Researcher: The site on Arabidopsis thaliana GILT, the gamma-interferon-responsive lysosomal thiol protein, is largely helical and mixes arginines, lysines and acidic residues with leucines. A binder has to cover nonpolar surface while compensating any charges it takes out of water. Ours is a nanobody, and both chains are numbered sequentially, without an antibody scheme.

The target is: GKSGKVKLNLYYESLCPGCQEFIVDDLGKIFDYDLYTITDLKLFPFGNAELSDNLTVTCQHGEEECKLNALEACALRTWPDQKSQYSFIRCVESDTKGWESCVKNSGREKAINDCYNGDLSRKLILGYATKTKNLKPPHEYVPWVTLNGKPLDDSVQSTDDLVAQICNAYKGKTTLPKVCNSSASMSKSPERKWKLQVSYANKATNY

The starting nanobody is: QVQLQESGGGLVQPGGSLRLSCAASGFTFSSYWMSWVRQAPGKGLEVVSDISEGGSATYYADSVRGRFTISRDNAKNTLYLQMNSLKPEDTAVYYCAKDESLEGPWGWDYRGPGTQVTVSS

Predicted complex (target, then binder):
Amino acid sequence: GKSGKVKLNLYYESLCPGCQEFIVDDLGKIFDYDLYTITDLKLFPFGNAELSDNLTVTCQHGEEECKLNALEACALRTWPDQKSQYSFIRCVESDTKGWESCVKNSGREKAINDCYNGDLSRKLILGYATKTKNLKPPHEYVPWVTLNGKPLDDSVQSTDDLVAQICNAYKGKTTLPKVCNSSASMSKSPERKWKLQVSYANKATNY
Amino acid sequence: QVQLQESGGGLVQPGGSLRLSCAASGFTFSSYWMSWVRQAPGKGLEVVSDISEGGSATYYADSVRGRFTISRDNAKNTLYLQMNSLKPEDTAVYYCAKDESLEGPWGWDYRGPGTQVTVSS
Repeated sequence: GKSGKVKLNLYYESLCPGCQEFIVDDLGKIFDYDLYTITDLKLFPFGNAELSDNLTVTCQHGEEECKLNALEACALRTWPDQKSQYSFIRCVESDTKGWESCVKNSGREKAINDCYNGDLSRKLILGYATKTKNLKPPHEYVPWVTLNGKPLDDSVQSTDDLVAQICNAYKGKTTLPKVCNSSASMSKSPERKWKLQVSYANKATNY
Repeated sequence: QVQLQESGGGLVQPGGSLRLSCAASGFTFSSYWMSWVRQAPGKGLEVVSDISEGGSATYYADSVRGRFTISRDNAKNTLYLQMNSLKPEDTAVYYCAKDESLEGPWGWDYRGPGTQVTVSS
């Protein structure tokens, strides 16, 4: 791992409602709580897509999901830093029909469009497919979250639970963010339990 | 072991040109996409350009499009970046990277030590 930070991996697909909700409403608190100083966030757009023997990708929510996954893969390539990656992907996931506005306002329109419309996006998606398919244990649904390679415990049911898990997992030398050291900080807002609409692996859909 | 060694950096006036080279060894060079990545002072890394295995597909950051040209010579295991019309904002350490996009956004772990490009009057 890099610099002792906690590896927070999100395996997702762009049109899963639970993935959208998690990305838009919850994941950004990593940055709000300054947890990025102890967390390496990585996003893996592929989800429950299938990859045939001839390398054709079929996405659980249809061709539009394949396109948006590819678009988001291009963003992950375009910005190496996690804040910029998250900002763009949150924009798209907040209104997937409005994705073109996110591209135009990004400051990287040409690079993203060239990637999206060319061979690079396919190369990136095949890479994310490999990483997703090699998960041990295999993912059962998306959004699928791992900390240091281990799936979240079923008892983790809120962003506050996730924050606590990150704080407890950190073994590096950097001073912990304040949220890690105070239950009062954790109680300043009403606790919100996740009500994510997950999408199950290997589940056929009409979409 | 993957080994990448950049060269060709230096001090140049705005509007000038430089040609960076990257010697590669320890892997089958012709089987991999290659990239140039840069880091300006106080800034994060930026992917400058990508080139496919055979050189038929190339990609550029918006900031360098039309001014920089990536190329490769697979017989010599060498990656190139021709930089024309240089601007002060191109000042950075430039890294040659074996493209490990299977690692996602953190796939630049196999890069050389870099070469400094400084554009100033």

Modeller: Every structure and effect on binding here is computed, not measured. Each candidate is made from the baseline, the best design so far, and compared with it.

Researcher: Does the candidate with binder replacements Tyr59 to His and Asp99 to Trp show enhanced affinity over the start?

Modeller: No, predicted affinity is diminished, so the start stays. Tyr59 in CDR2 lies against target Asp114, Cys115 and Leu120 and hydrogen-bonds to the target backbone. Asp99 in CDR3 forms salt bridges with target Arg77 and Lys123. The candidate has no reliable pose. Losing the acid may matter, but the two effects cannot be separated.

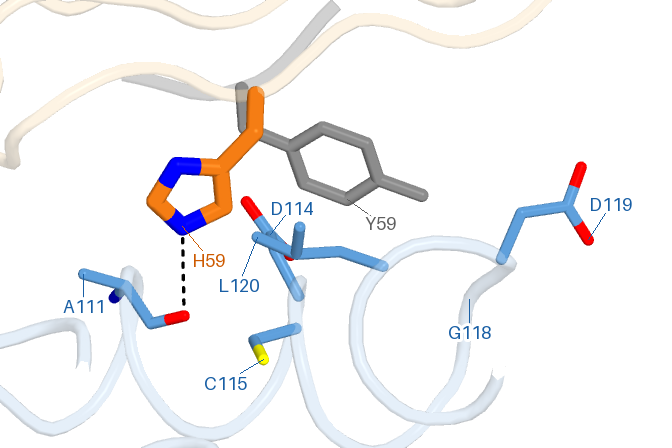
Tyr59 to His, with the old side chain gray, the new one orange, and target residues including Asp114, Cys115 and Leu120 blue. Each close-up shows one of several predicted models, with close polar atoms joined by dashes; the text goes by what most predictions agree on, which may be fewer bonds.

Researcher: Would Trp33 to Arg be expected to raise or lower binding?

Modeller: Lower it sharply, most likely. Trp33 in CDR1 rests against target Leu120 and Lys123, and with arginine the binder cannot be placed confidently. Trading a broad ring for a positive charge beside a lysine plausibly costs packing and adds repulsion.

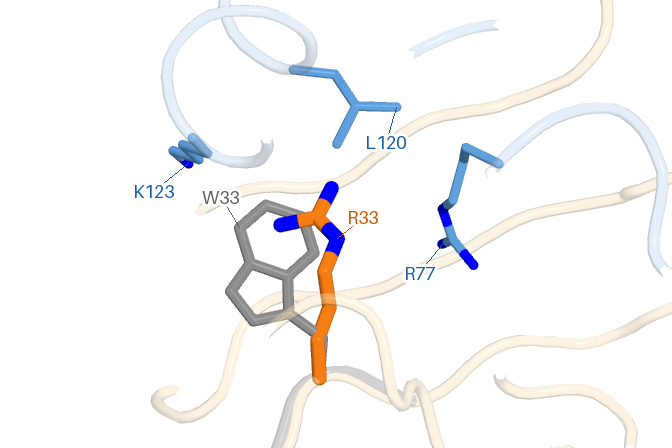
Trp33 to Arg with target Arg77, Leu120 and Lys123, the old binder overlaid on the new pose.

Researcher: Does Ala57 to His with Asp99 to Pro improve on the baseline?

Modeller: No, modelled binding declines steeply, with no dependable pose. Ala57 in CDR2 only grazes target Asp119. Proline removes both salt bridges of binder Asp99 and restricts the backbone, a likely cost, though histidine may contribute.

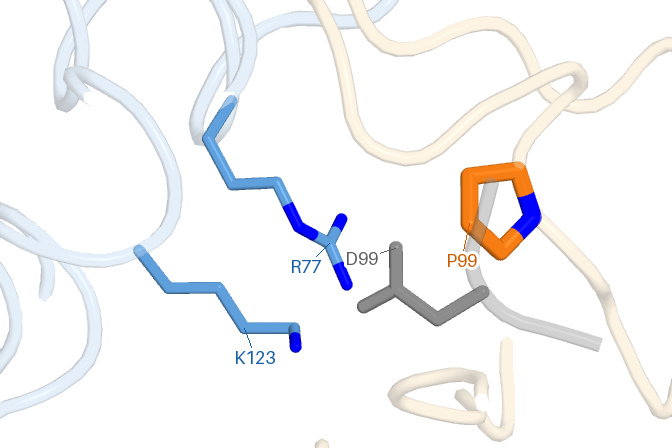
Asp99 to Pro with target Arg77 and Lys123.

Researcher: Predict the consequence of Tyr59 to Trp with Glu103 to Leu for target engagement.

Modeller: Probably stronger engagement, and this becomes the baseline. Trp59 keeps tyrosine's packing partners, adds target Ala111, and hydrogen-bonds to that residue's backbone instead of those of Asp119 and Leu120. In CDR3, Leu103 gives up a salt bridge to target Lys131 and merely brushes it. The larger ring may explain the gain, but neither replacement is tested alone.

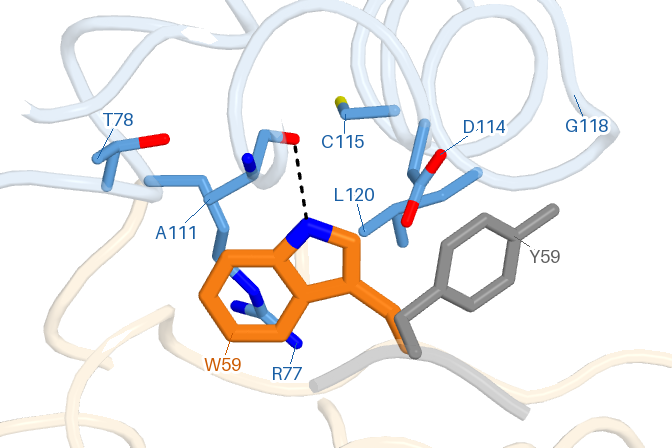
Tyr59 to Trp with target residues including Ala111, Asp114, Cys115 and Leu120.

Researcher: Trp59 to Tyr with Pro105 to Asp: good or bad for binding?

Modeller: Bad; predicted binding drops greatly, and no convincing pose emerges. The reversion removes the ring that reaches target Ala111, while Pro105 in CDR3 has no steady contact in this baseline. Since tyrosine supports a pose in the start, altered loop shape or charge from Asp105 may share the blame.

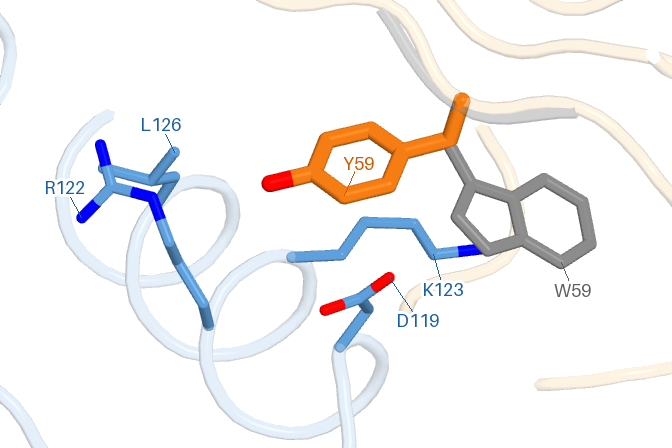
Trp59 to Tyr with target Asp119, Arg122, Lys123 and Leu126, the old binder overlaid on the new pose.

Researcher: Does Gly104 to Asn enhance affinity?

Modeller: No, computed affinity is greatly diminished, and the placement becomes uncertain. Gly104 in CDR3 hardly meets target Lys131, so contacts explain little. The loop may need glycine's flexibility or small size.

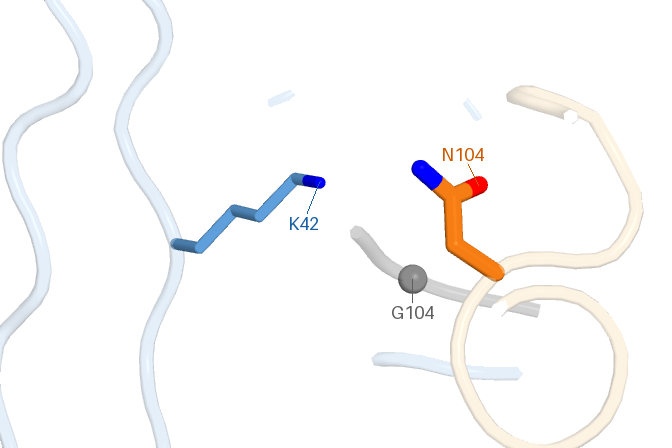
Gly104 to Asn with target Lys42, the old binder overlaid on the new pose.

Researcher: Would Trp108 to Met raise or lower binding?

Modeller: Raise it, the prediction says, so Met108 joins the baseline. Neither side chain at this CDR3 position holds a steady target contact in this comparison, leaving the gain unexplained.

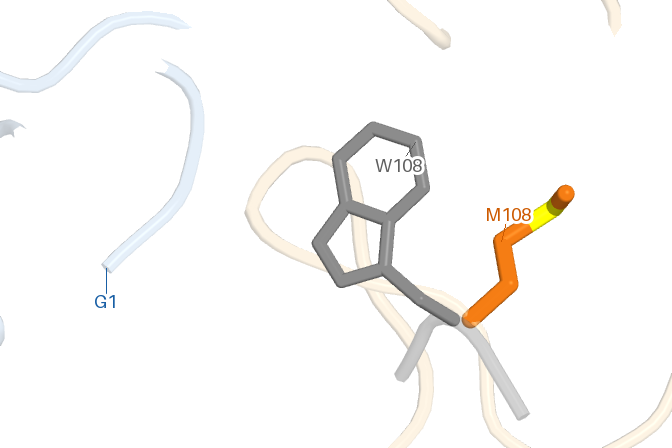
Trp108 to Met with target Gly1.

Researcher: Is binding improved by Glu100 to Lys with Gly104 to Asp?

Modeller: No, predicted binding declines severely, without a trustworthy pose. In the baseline's CDR3, Glu100 skims target Lys123 and Gly104 skims target Arg77. The new lysine could repel Lys123, and losing glycine may again disturb the loop. Either could be responsible.

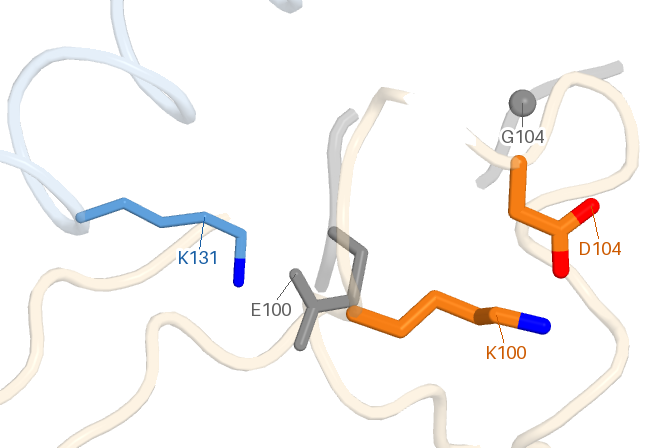
Glu100 to Lys and Gly104 to Asp with target Lys131, the old binder overlaid on the new pose.

Researcher: What do you predict for engagement with Asp50 to Trp?

Modeller: Probably far weaker engagement. Asp50 in CDR2 forms a salt bridge with target Arg77 and sits against Leu120, whereas the candidate has no reliable placement. A bulky neutral ring cannot replace that charge pairing and may crowd the interface.

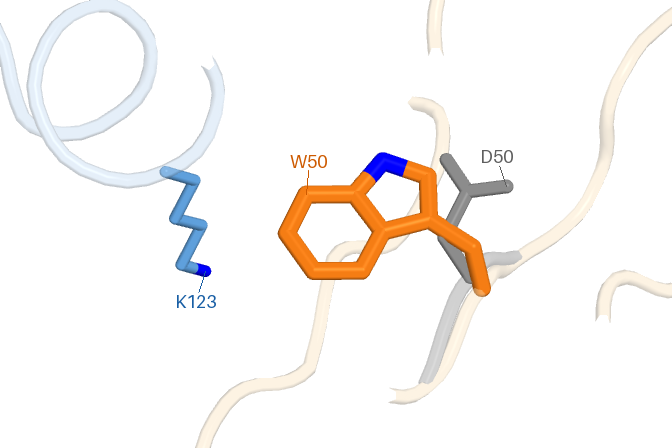
Asp50 to Trp with target Lys123, the old binder overlaid on the new pose.

Researcher: Ala57 to Asn with Leu102 to Tyr: good or bad?

Modeller: Bad; modelled binding drops, so neither is kept. Asn57 lies against target Asp119, as alanine now does. In CDR3, Tyr102 retains leucine's contact with target Lys131 and adds Phe44, Gly127 and Tyr128. Elsewhere, contacts with target Lys123 grow, but binder Val47 leaves target Arg77. That loss may offset the additions, though the contacts do not settle it.

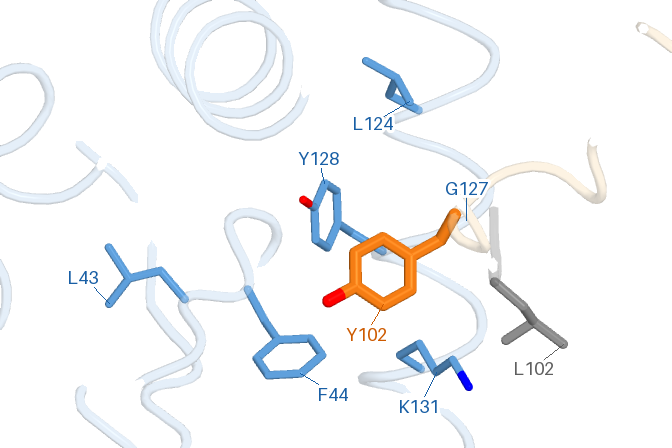
Leu102 to Tyr with target residues including Phe44, Gly127, Tyr128 and Lys131, the old binder overlaid on the new pose.

Researcher: Does the candidate with Ala57 to Ser and Gly107 to Asp show enhanced affinity?

Modeller: Yes, predicted affinity is enhanced, and both enter the baseline. Ser57 stays against target Asp119 and adds a hydrogen bond, as suits a small hydroxyl beside an acid. Position 107 in CDR3 has no steady contact before or after. The new bond is a plausible cause, but it is not isolated.

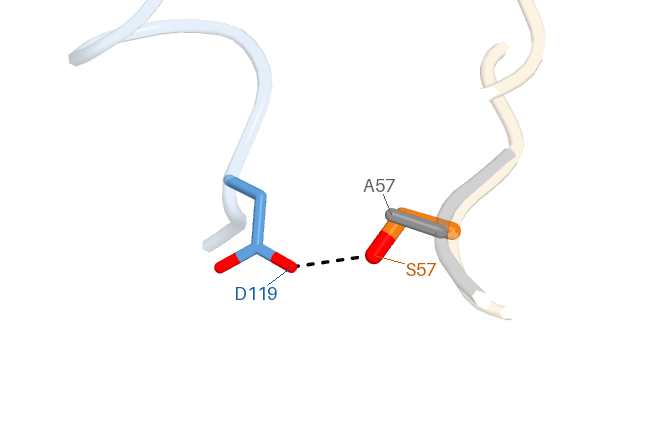
Ala57 to Ser with target Asp119.

Researcher: Should Ser35 to Asn with Asp50 to Tyr raise or lower binding?

Modeller: It is expected to lower it greatly. Ser35 in CDR1 hydrogen-bonds to target Arg77, and binder Asp50 pairs with the same arginine. Replacing both leaves no credible pose. As with tryptophan, a ring in place of the acid probably deprives Arg77 of its countercharge, while asparagine's share is unknown.

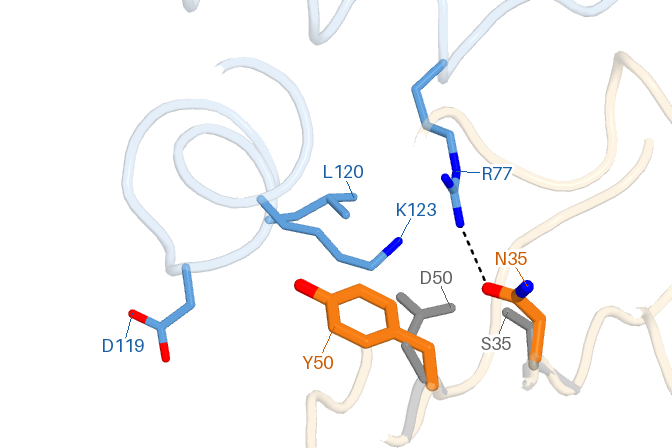
Asp50 to Tyr and Ser35 to Asn with target Arg77, Asp119, Leu120 and Lys123, the old binder overlaid on the new pose.

Researcher: Compared with the baseline, does Trp59 to Ile with Leu103 to His improve binding?

Modeller: No, computed binding declines sharply. Ile59 keeps target Asp114, Cys115 and Leu120 but loses tryptophan's contacts with Arg77, Thr78 and Ala111, including the backbone hydrogen bond. Leu103 lies against target Gly127 and Lys131, whereas His103 meets Lys42, Phe44 and Leu76 and hydrogen-bonds to Tyr128 and the Leu43 backbone. The pose shifts, and the new contacts apparently fail to compensate. Either replacement could drive this.

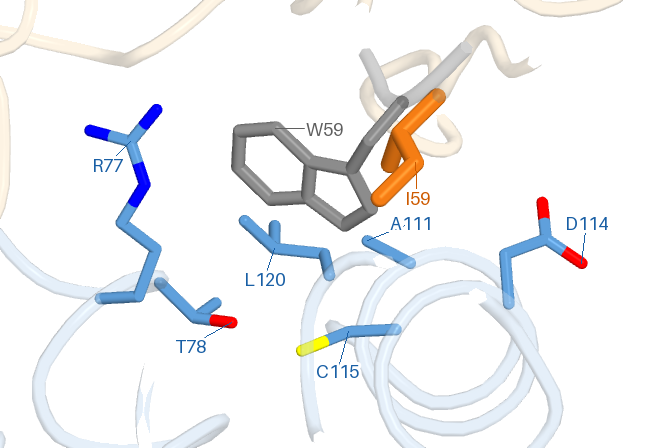
Trp59 to Ile with target residues including Arg77, Thr78, Ala111 and Leu120.

Researcher: Predict how Leu102 to Phe affects engagement.

Modeller: Probably slightly weaker engagement, so leucine stays. Both residues touch target Arg77, but Phe102 lacks leucine's backbone hydrogen bond to it. Binder Arg65 also loses its salt bridge with target Asp114. New CDR3 contacts with target Phe44, Pro80 and Lys123 may soften the cost.

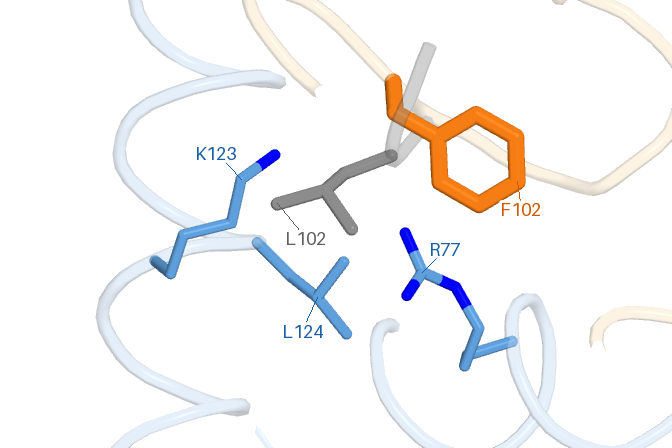
Leu102 to Phe with target Arg77, Lys123 and Leu124.

Researcher: Which design ranks highest overall?

Modeller: The one carrying Ala57 to Ser, Tyr59 to Trp, Glu103 to Leu, Gly107 to Asp and Trp108 to Met. Its predicted binding is far better than the start's, and its interface is confidently modelled.

Its sequence is: QVQLQESGGGLVQPGGSLRLSCAASGFTFSSYWMSWVRQAPGKGLEVVSDISEGGSSTWYADSVRGRFTISRDNAKNTLYLQMNSLKPEDTAVYYCAKDESLLGPWDMDYRGPGTQVTVSS

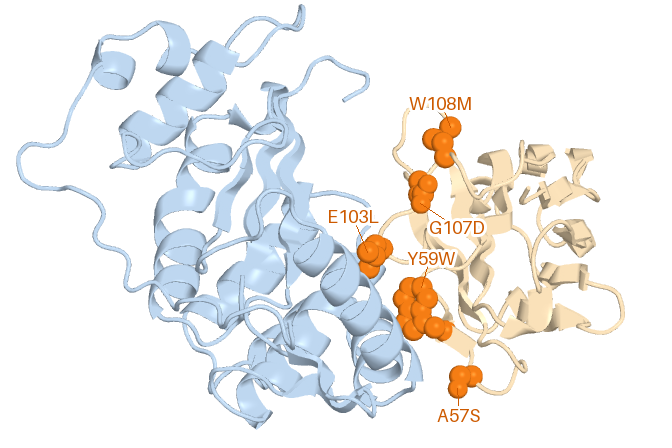
The final complex, with the target pale blue, the binder pale orange, and side chains that differ from the start as orange spheres.

Researcher: What does this target want from a binder?

Modeller: The predictions favor acids facing its basic residues: binder Asp50, supported by Ser35, at target Arg77, and binder Asp99 at target Lys123. They favor broad rings at binder positions 33 and 59 around target Leu120, with Trp59 also donating a hydrogen bond to the target backbone. Framework Arg65 pairs with target Asp114.

On evidence from paired replacements, they favor a small hydroxyl at binder position 57 and leucine at 103. Elsewhere in CDR3, they prefer Leu102, Gly104 and, for unclear reasons, Met108. They argue against arginine at 33, aromatic rings at 50 or 102, and giving up Gly104 or, less certainly, Asp99 and Pro105.